Nanobody edits against the bacterial UPF0102 protein COS81_04430

Target, UPF0102 protein COS81_04430: MQEDIMNRKVLGALGEEKAKHYFQKKGYTVVSQNYQLHHGEIDLIVRAKKQLIFVEVKTRVSGQFGLPEESITYKKAKSLMRSVKYYLSRGNFEGFSWQIDLVAINLDEQGKAERFEHFENIIGA

Starting nanobody, numbered sequentially along the chain: QVQLVESGGGLVQAEGSLRLSCLVSGDSSRYAWMGWYRQAPGKQREFVARIFQFGKPSYADSVRGRFTISKDNSKKTLYLQMGSLQPEDTAVYYCRLRSDSGYWGQGTQVTVSS

Predicted structure:
Amino acid sequence: MQEDIMNRKVLGALGEEKAKHYFQKKGYTVVSQNYQLHHGEIDLIVRAKKQLIFVEVKTRVSGQFGLPEESITYKKAKSLMRSVKYYLSRGNFEGFSWQIDLVAINLDEQGKAERFEHFENIIGA
Amino acid sequence: QVQLVESGGGLVQAEGSLRLSCLVSGDSSRYAWMGWYRQAPGKQREFVARIFQFGKPSYADSVRGRFTISKDNSKKTLYLQMGSLQPEDTAVYYCRLRSDSGYWGQGTQVTVSS
Repeated sequence: MQEDIMNRKVLGALGEEKAKHYFQKKGYTVVSQNYQLHHGEIDLIVRAKKQLIFVEVKTRVSGQFGLPEESITYKKAKSLMRSVKYYLSRGNFEGFSWQIDLVAINLDEQGKAERFEHFENIIGA
Repeated sequence: QVQLVESGGGLVQAEGSLRLSCLVSGDSSRYAWMGWYRQAPGKQREFVARIFQFGKPSYADSVRGRFTISKDNSKKTLYLQMGSLQPEDTAVYYCRLRSDSGYWGQGTQVTVSS
């Protein structure tokens, strides 16, 4: 119970670091991690030129309980869009394109990725 | 409430093709993703293909390159075009829609003979 909560927190942080590294290797700069809002957060924000990508990161160790991306509900999708729109309203992003992506990661017991999948543009305006 | 009704299953020879349809009734605009799953006798239900509302399709490795998922919003229908079918594709195929809860269809049988 407490071990399960701590394992999820550690696994989430590891997944977010793997997602960050993945985007850095693709030439993106990290703009923000764990951008906090009263009704949610944005796990990762990356940028290349005038393109922003808002990234939701889902990580699991025991893939037997379904794939990580299956946990994305309509409510979660709507909440994430609201958070992204708030972020965009707080800055000067004239001329920028943006999208919301998902990174789904399954880790083995040693924290090594046995599956890493990038889903582009999962939520529409 | 959402209801899903699959159709298009049947018996087909190996290397053949089938097109499955999933008619969505009710409020089909409030979803995160739709997909296809399958369950062969004695096996657990497994993922086949998924499409997020505006995202690109994704596929299980076992069907990549042979199956194509698509949707027609005007007909409220999700499709699975299955090509190069093999006996190991024999299963009951289920449509799934993920809103805040998950909805499953009743399934349609696909049987691939050698």

All structures and binding effects described here come from computation, not from experiment.

1. D100R is predicted to bind far worse than the starting design. In CDR3, D100 lies against target K75 and hydrogen-bonds to its backbone, whereas the mutant has no reliable pose. Arginine cannot accept a hydrogen bond as aspartate can, and it brings a positive charge next to a lysine; either could explain the result.

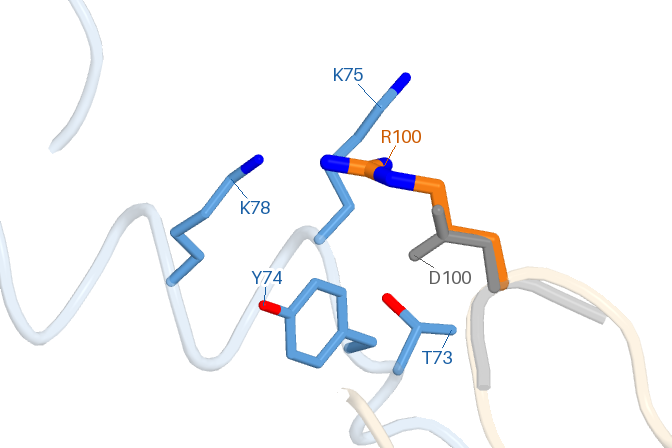
D100R overlaid on the earlier pose near target T73, Y74, K75 and K78, with the old side chain gray, the new one orange and target residues blue. In every panel, a dashed line is a polar contact in that particular model; the description keeps to bonds found in a majority of the models.

2. G55K + S58Q gives a large predicted loss. In CDR2, G55 only grazes target E120 and N121, and S58 rests on target F119. The mutant cannot be placed with confidence. Although lysine might seem to suit the nearby glutamate, both edits add bulk and may crowd the loop. Their effects cannot be separated.

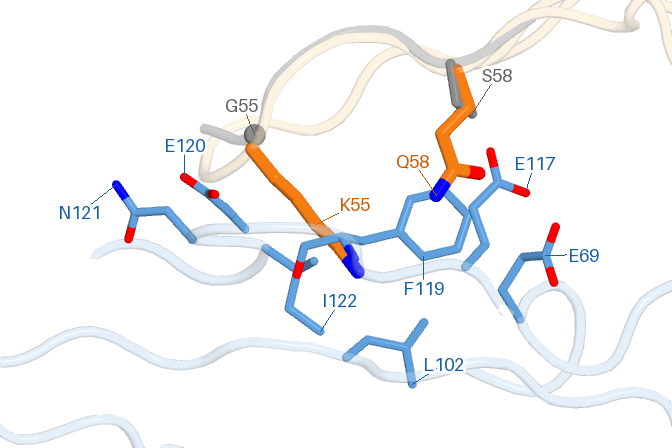
G55K + S58Q overlaid on the earlier pose near target F119, E120 and N121.

3. Y31F + W33F is expected to be a much weaker binder, and no dependable complex emerges. Both positions are in CDR1. Y31 has little contact with target Y74, but W33 packs against target E70 and hydrogen-bonds to the backbone of I72. Phenylalanine lacks the indole NH for that bond, a possible cost, though neither edit is isolated here.

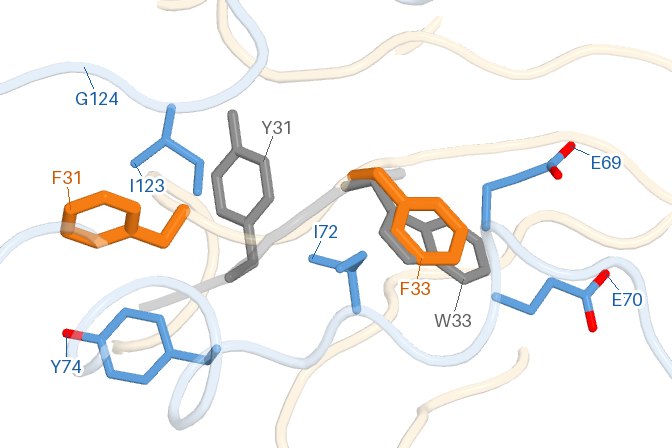
Y31F + W33F near target E70, I72 and Y74.

4. W33K also produces a large predicted loss and leaves the pose uncertain. Lysine could in principle pair with target E70, but that residue already forms salt bridges with binder R50 and R96. Another positive charge probably offers too little to replace the flat ring that W33 lays against it.

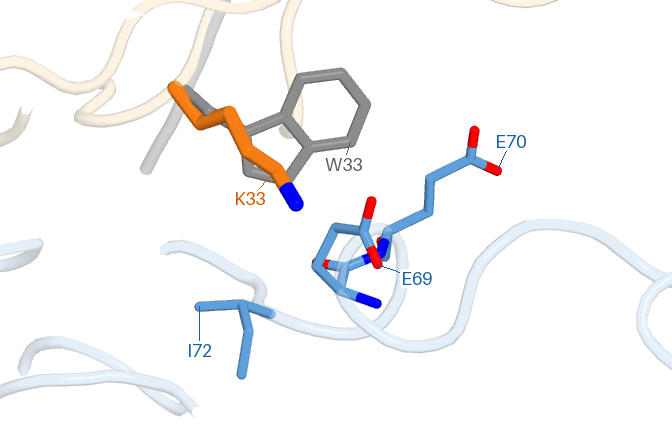
W33K overlaid on the earlier pose near target E69, E70 and I72.

5. Y31W is predicted to bind better and becomes the best design so far. Like the tyrosine, W31 only brushes target Y74, so the contact changes lie elsewhere. Binder W33 gains packing on target I72, while binder F52 leaves I72 and picks up target E69 and L102. Binder R30 is also no longer close to the like-charged target K78. The larger ring may help indirectly, by adjusting how the loops sit.

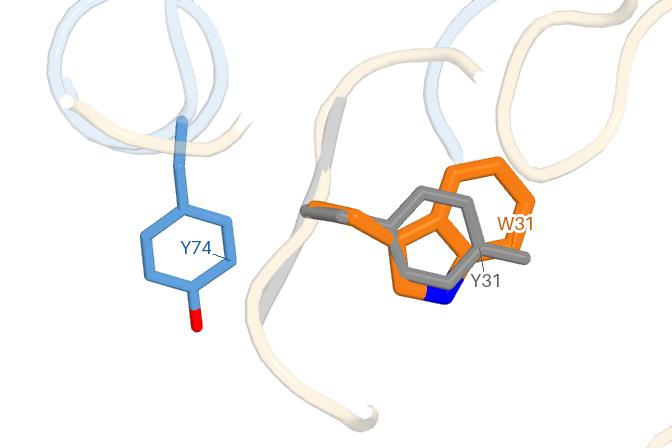
Y31W beside target Y74.

6. F54L brings a large predicted gain and is carried forward with Y31W. At this CDR2 position, phenylalanine packs on target I123 and G124; leucine keeps both and adds N121. Its neighbor Q53 now makes a backbone-to-backbone hydrogen bond with target I122 and another bond to the backbone of G124. The smaller, branched side chain probably lets CDR2 settle close enough to pair with the target's C-terminal loop.

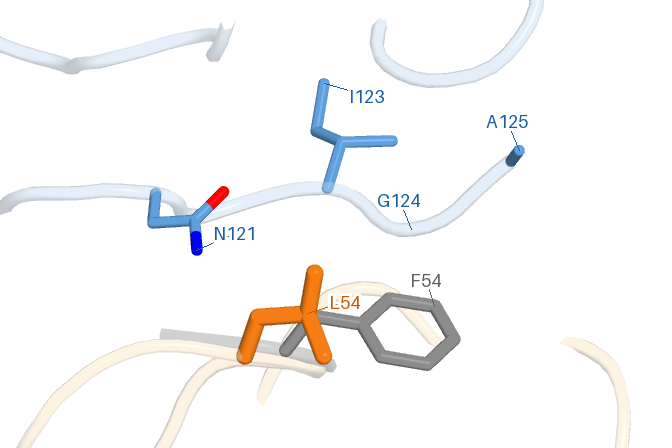
F54L against target N121, I123 and G124.

7. F52L is expected to be a far weaker binder than the best design so far. F52, in CDR2, sits against target E69 and the hydrophobic group of L102, F119 and I122. With leucine there is no trustworthy pose. The substitution that suits position 54 thus fares differently here, plausibly because spanning this patch takes the breadth of an aromatic ring.

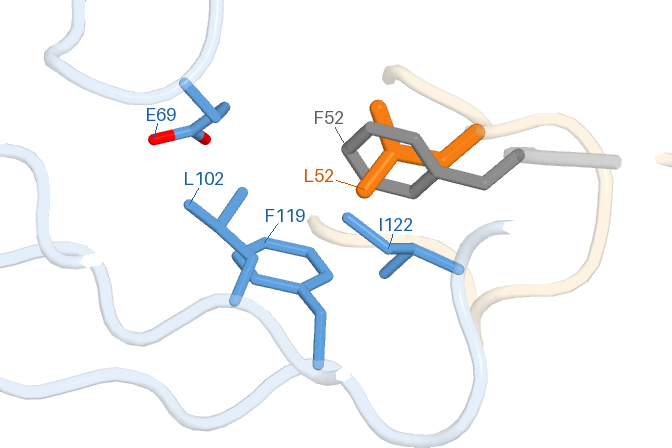
F52L among target E69, L102, F119 and I122.

8. W33H is predicted to bind much worse, with no settled placement on the target. W33 packs on target E70 and I72 and bonds to the I72 backbone. Histidine retains a ring and a potential donor, but it is smaller and more polar, and probably covers this surface less well.

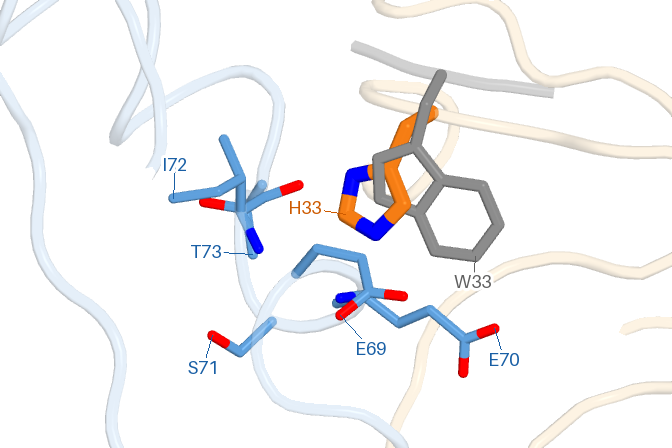
W33H near target E69, E70 and I72.

9. R98L + D100T results in a large predicted loss. These CDR3 edits replace R98, which packs on target T73, and D100, which packs on target K75 and bonds to its backbone. The mutant yields no reliable complex. The loop may need its charged, hydrogen-bonding groups here, but the loss cannot be assigned to one edit.

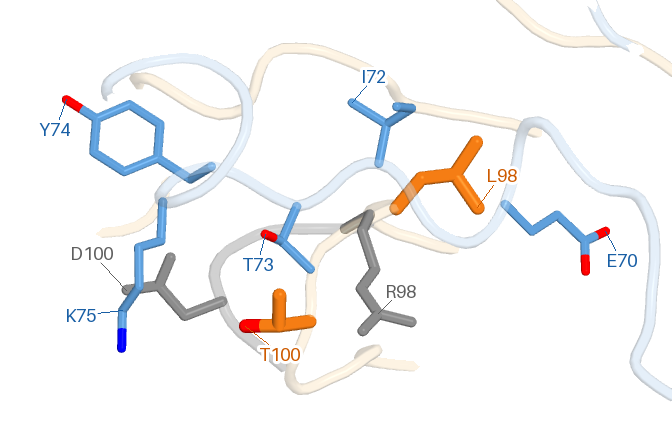
R98L + D100T overlaid on the earlier pose near target T73, Y74 and K75.

10. Q53R + L54F is expected to be a much weaker binder. R53 loses the bonds that Q53 makes to the backbone of target I122 and G124, and merely skims Y74 and I122. F54 keeps G124 but gives up N121 and I123, while binder F52 returns to target I72. Restoring phenylalanine reverses the edit of mutant 6 and likely accounts for part of the loss; the share due to arginine is unknown.

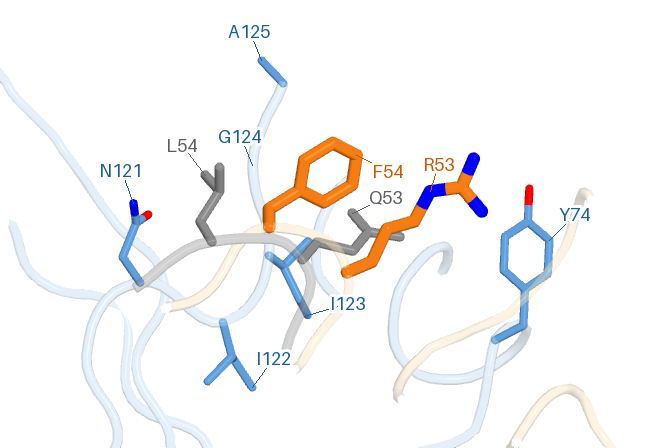
Q53R + L54F near target Y74, N121, I122, I123 and G124.

11. W33F on its own is predicted to bind far worse than the best design so far. F33 packs on target E69 and E70, but loses both the packing and the hydrogen bond that tryptophan has with I72. Binder R98 gains a bond to the backbone of target E70, and binder R50 comes near the like-charged target R115. The lost hold on I72 is a plausible cause.

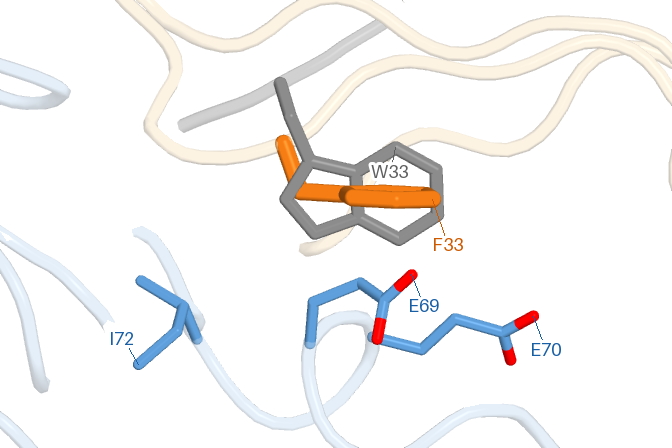
W33F beside target E69, E70 and I72.

12. L54Y + S58T gives a large predicted loss. Y54 retains target I123 and G124 but not N121, and the backbone pairing of binder Q53 with target I122 disappears. T58 adds target E117 to the F119 contact, and binder F52 again touches target I72. The pattern resembles that seen with phenylalanine at 54, suggesting that a ring there holds CDR2 away, although S58T may contribute.

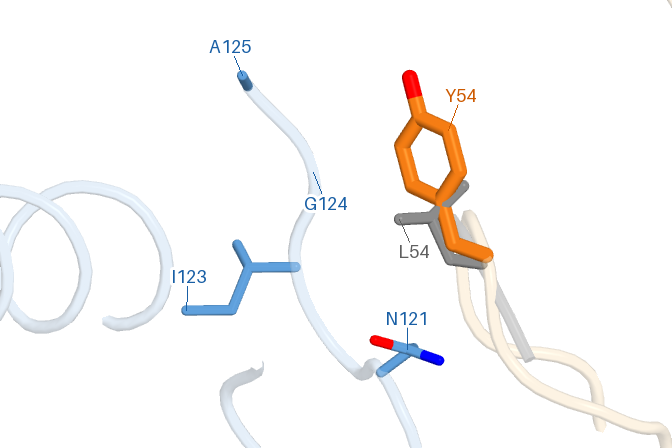
L54Y near target N121, I123 and G124.

13. W33F + G102S is predicted to bind better and becomes the best design so far, retaining Y31W and F54L. Here F33 packs on both target E70 and I72, though without tryptophan's hydrogen bond. Binder R98 leaves target T73 and bonds to the backbone of both E70 and I72, while binder R50 again approaches target R115. The only difference from mutant 11 is G102S, so serine evidently makes F33 workable. Yet this CDR3 position has no steady target contact as either residue. Serine may restrict the loop and help R98 take over the bond to I72, but that is an inference, and G102S is not tested alone.

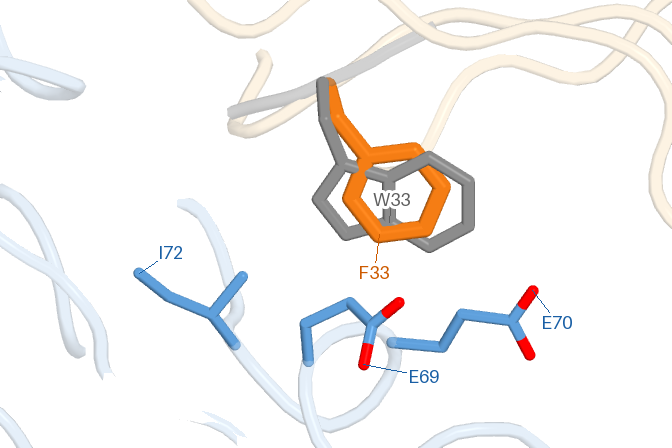
W33F with target E69, E70 and I72.

14. S99Q is expected to be a weaker binder. Serine and glutamine at this CDR3 position make the same backbone-to-backbone hydrogen bond with target Y74, and the longer side chain adds no contact. The contacts do not explain the loss.

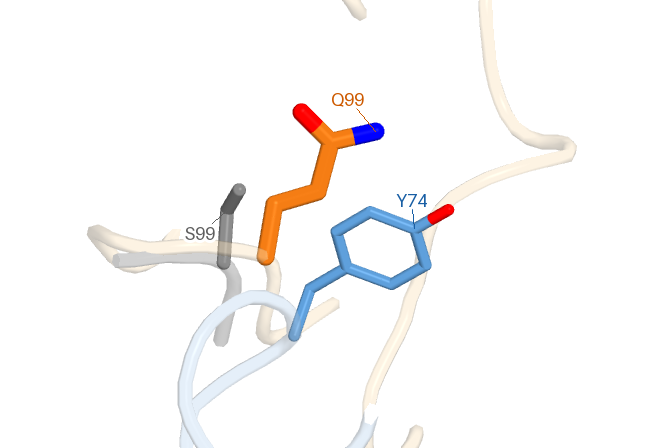
S99Q beside target Y74.

15. F52S + L54V is predicted to bind far worse, and its position on the target is unresolved. Serine removes the ring that spans target E69, L102, F119 and I122, and valine shortens the side chain that lies along N121, I123 and G124. Mutant 7 makes the missing ring a likely cause, but the effect of valine is not isolated.

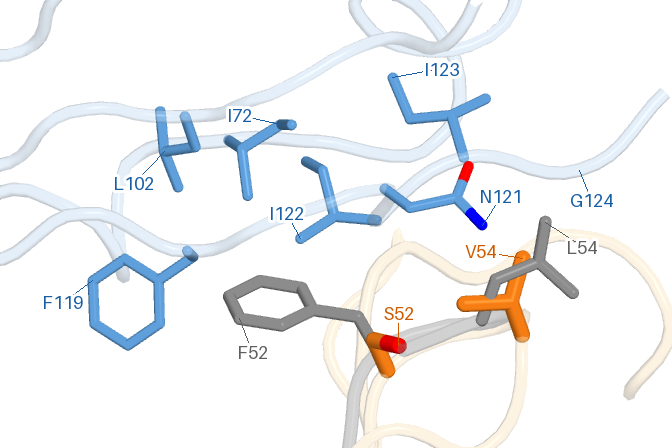
F52S + L54V overlaid on the earlier pose near target L102, F119 and N121 to G124.

16. R30H + F33I leads to a large predicted loss. In CDR1, H30 keeps the packing on target Y74 and removes the like-charge approach that R30 makes to K78 in the best design so far. I33, however, loses the packing of F33 and only grazes target E69 and E70, and binder R98 no longer bonds to the I72 backbone. The contacts point toward the missing ring at 33, without excluding a cost from histidine.

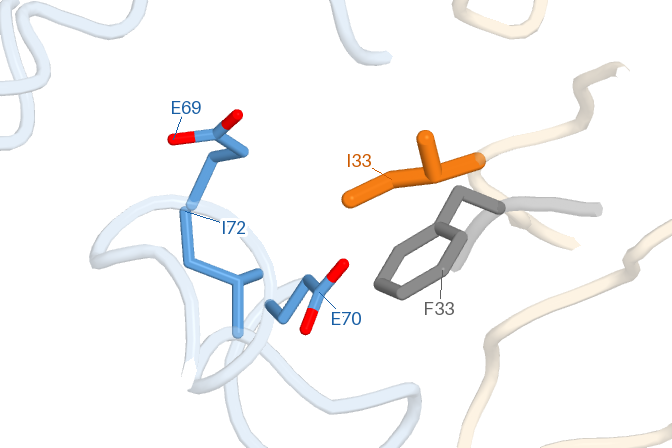
F33I near target E69, E70 and I72.

The best design overall is mutant 13, which carries Y31W + W33F + F54L + G102S. It has a confidently modelled interface and is predicted to bind far better than the starting nanobody.

Final sequence: QVQLVESGGGLVQAEGSLRLSCLVSGDSSRWAFMGWYRQAPGKQREFVARIFQLGKPSYADSVRGRFTISKDNSKKTLYLQMGSLQPEDTAVYYCRLRSDSSYWGQGTQVTVSS

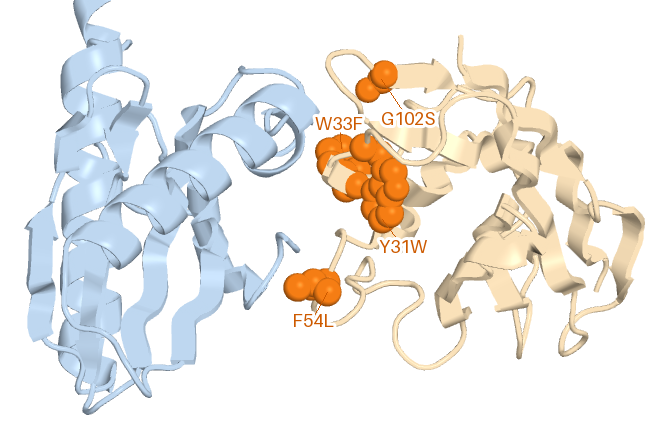
The final complex, with the target pale blue, the binder pale orange and the side chains that differ from the start as orange spheres.

The predictions favor a binder that combines charge pairing, aromatic packing and backbone hydrogen bonds. Target E69 and E70 are met by binder R50, with R96 and Y37 also engaging E70, and binder F47 covers target L67; these binder positions are not varied. Position 33 favors a large, hydrophobic aromatic residue over target E70 and I72: tryptophan, or phenylalanine when accompanied by S102. In both arrangements the I72 backbone has a hydrogen-bond partner, either W33 or R98.

In CDR2, the predictions favor phenylalanine at 52 against target L102, F119 and I122, and leucine at 54, which appears to let Q53 and G55 bond to the backbone of the target's C-terminal loop. In CDR3 they favor keeping R98, the small S99 at target Y74 and the acidic D100 at target K75. Tryptophan is preferred to tyrosine at 31, despite little direct contact.

The predictions argue against lysine or histidine at 33, a smaller side chain at 52, an aromatic ring at 54, glutamine at 99 and arginine at 100. Isoleucine at 33 and added bulk at 55 and 58 also look unfavorable, though these are seen only in paired edits.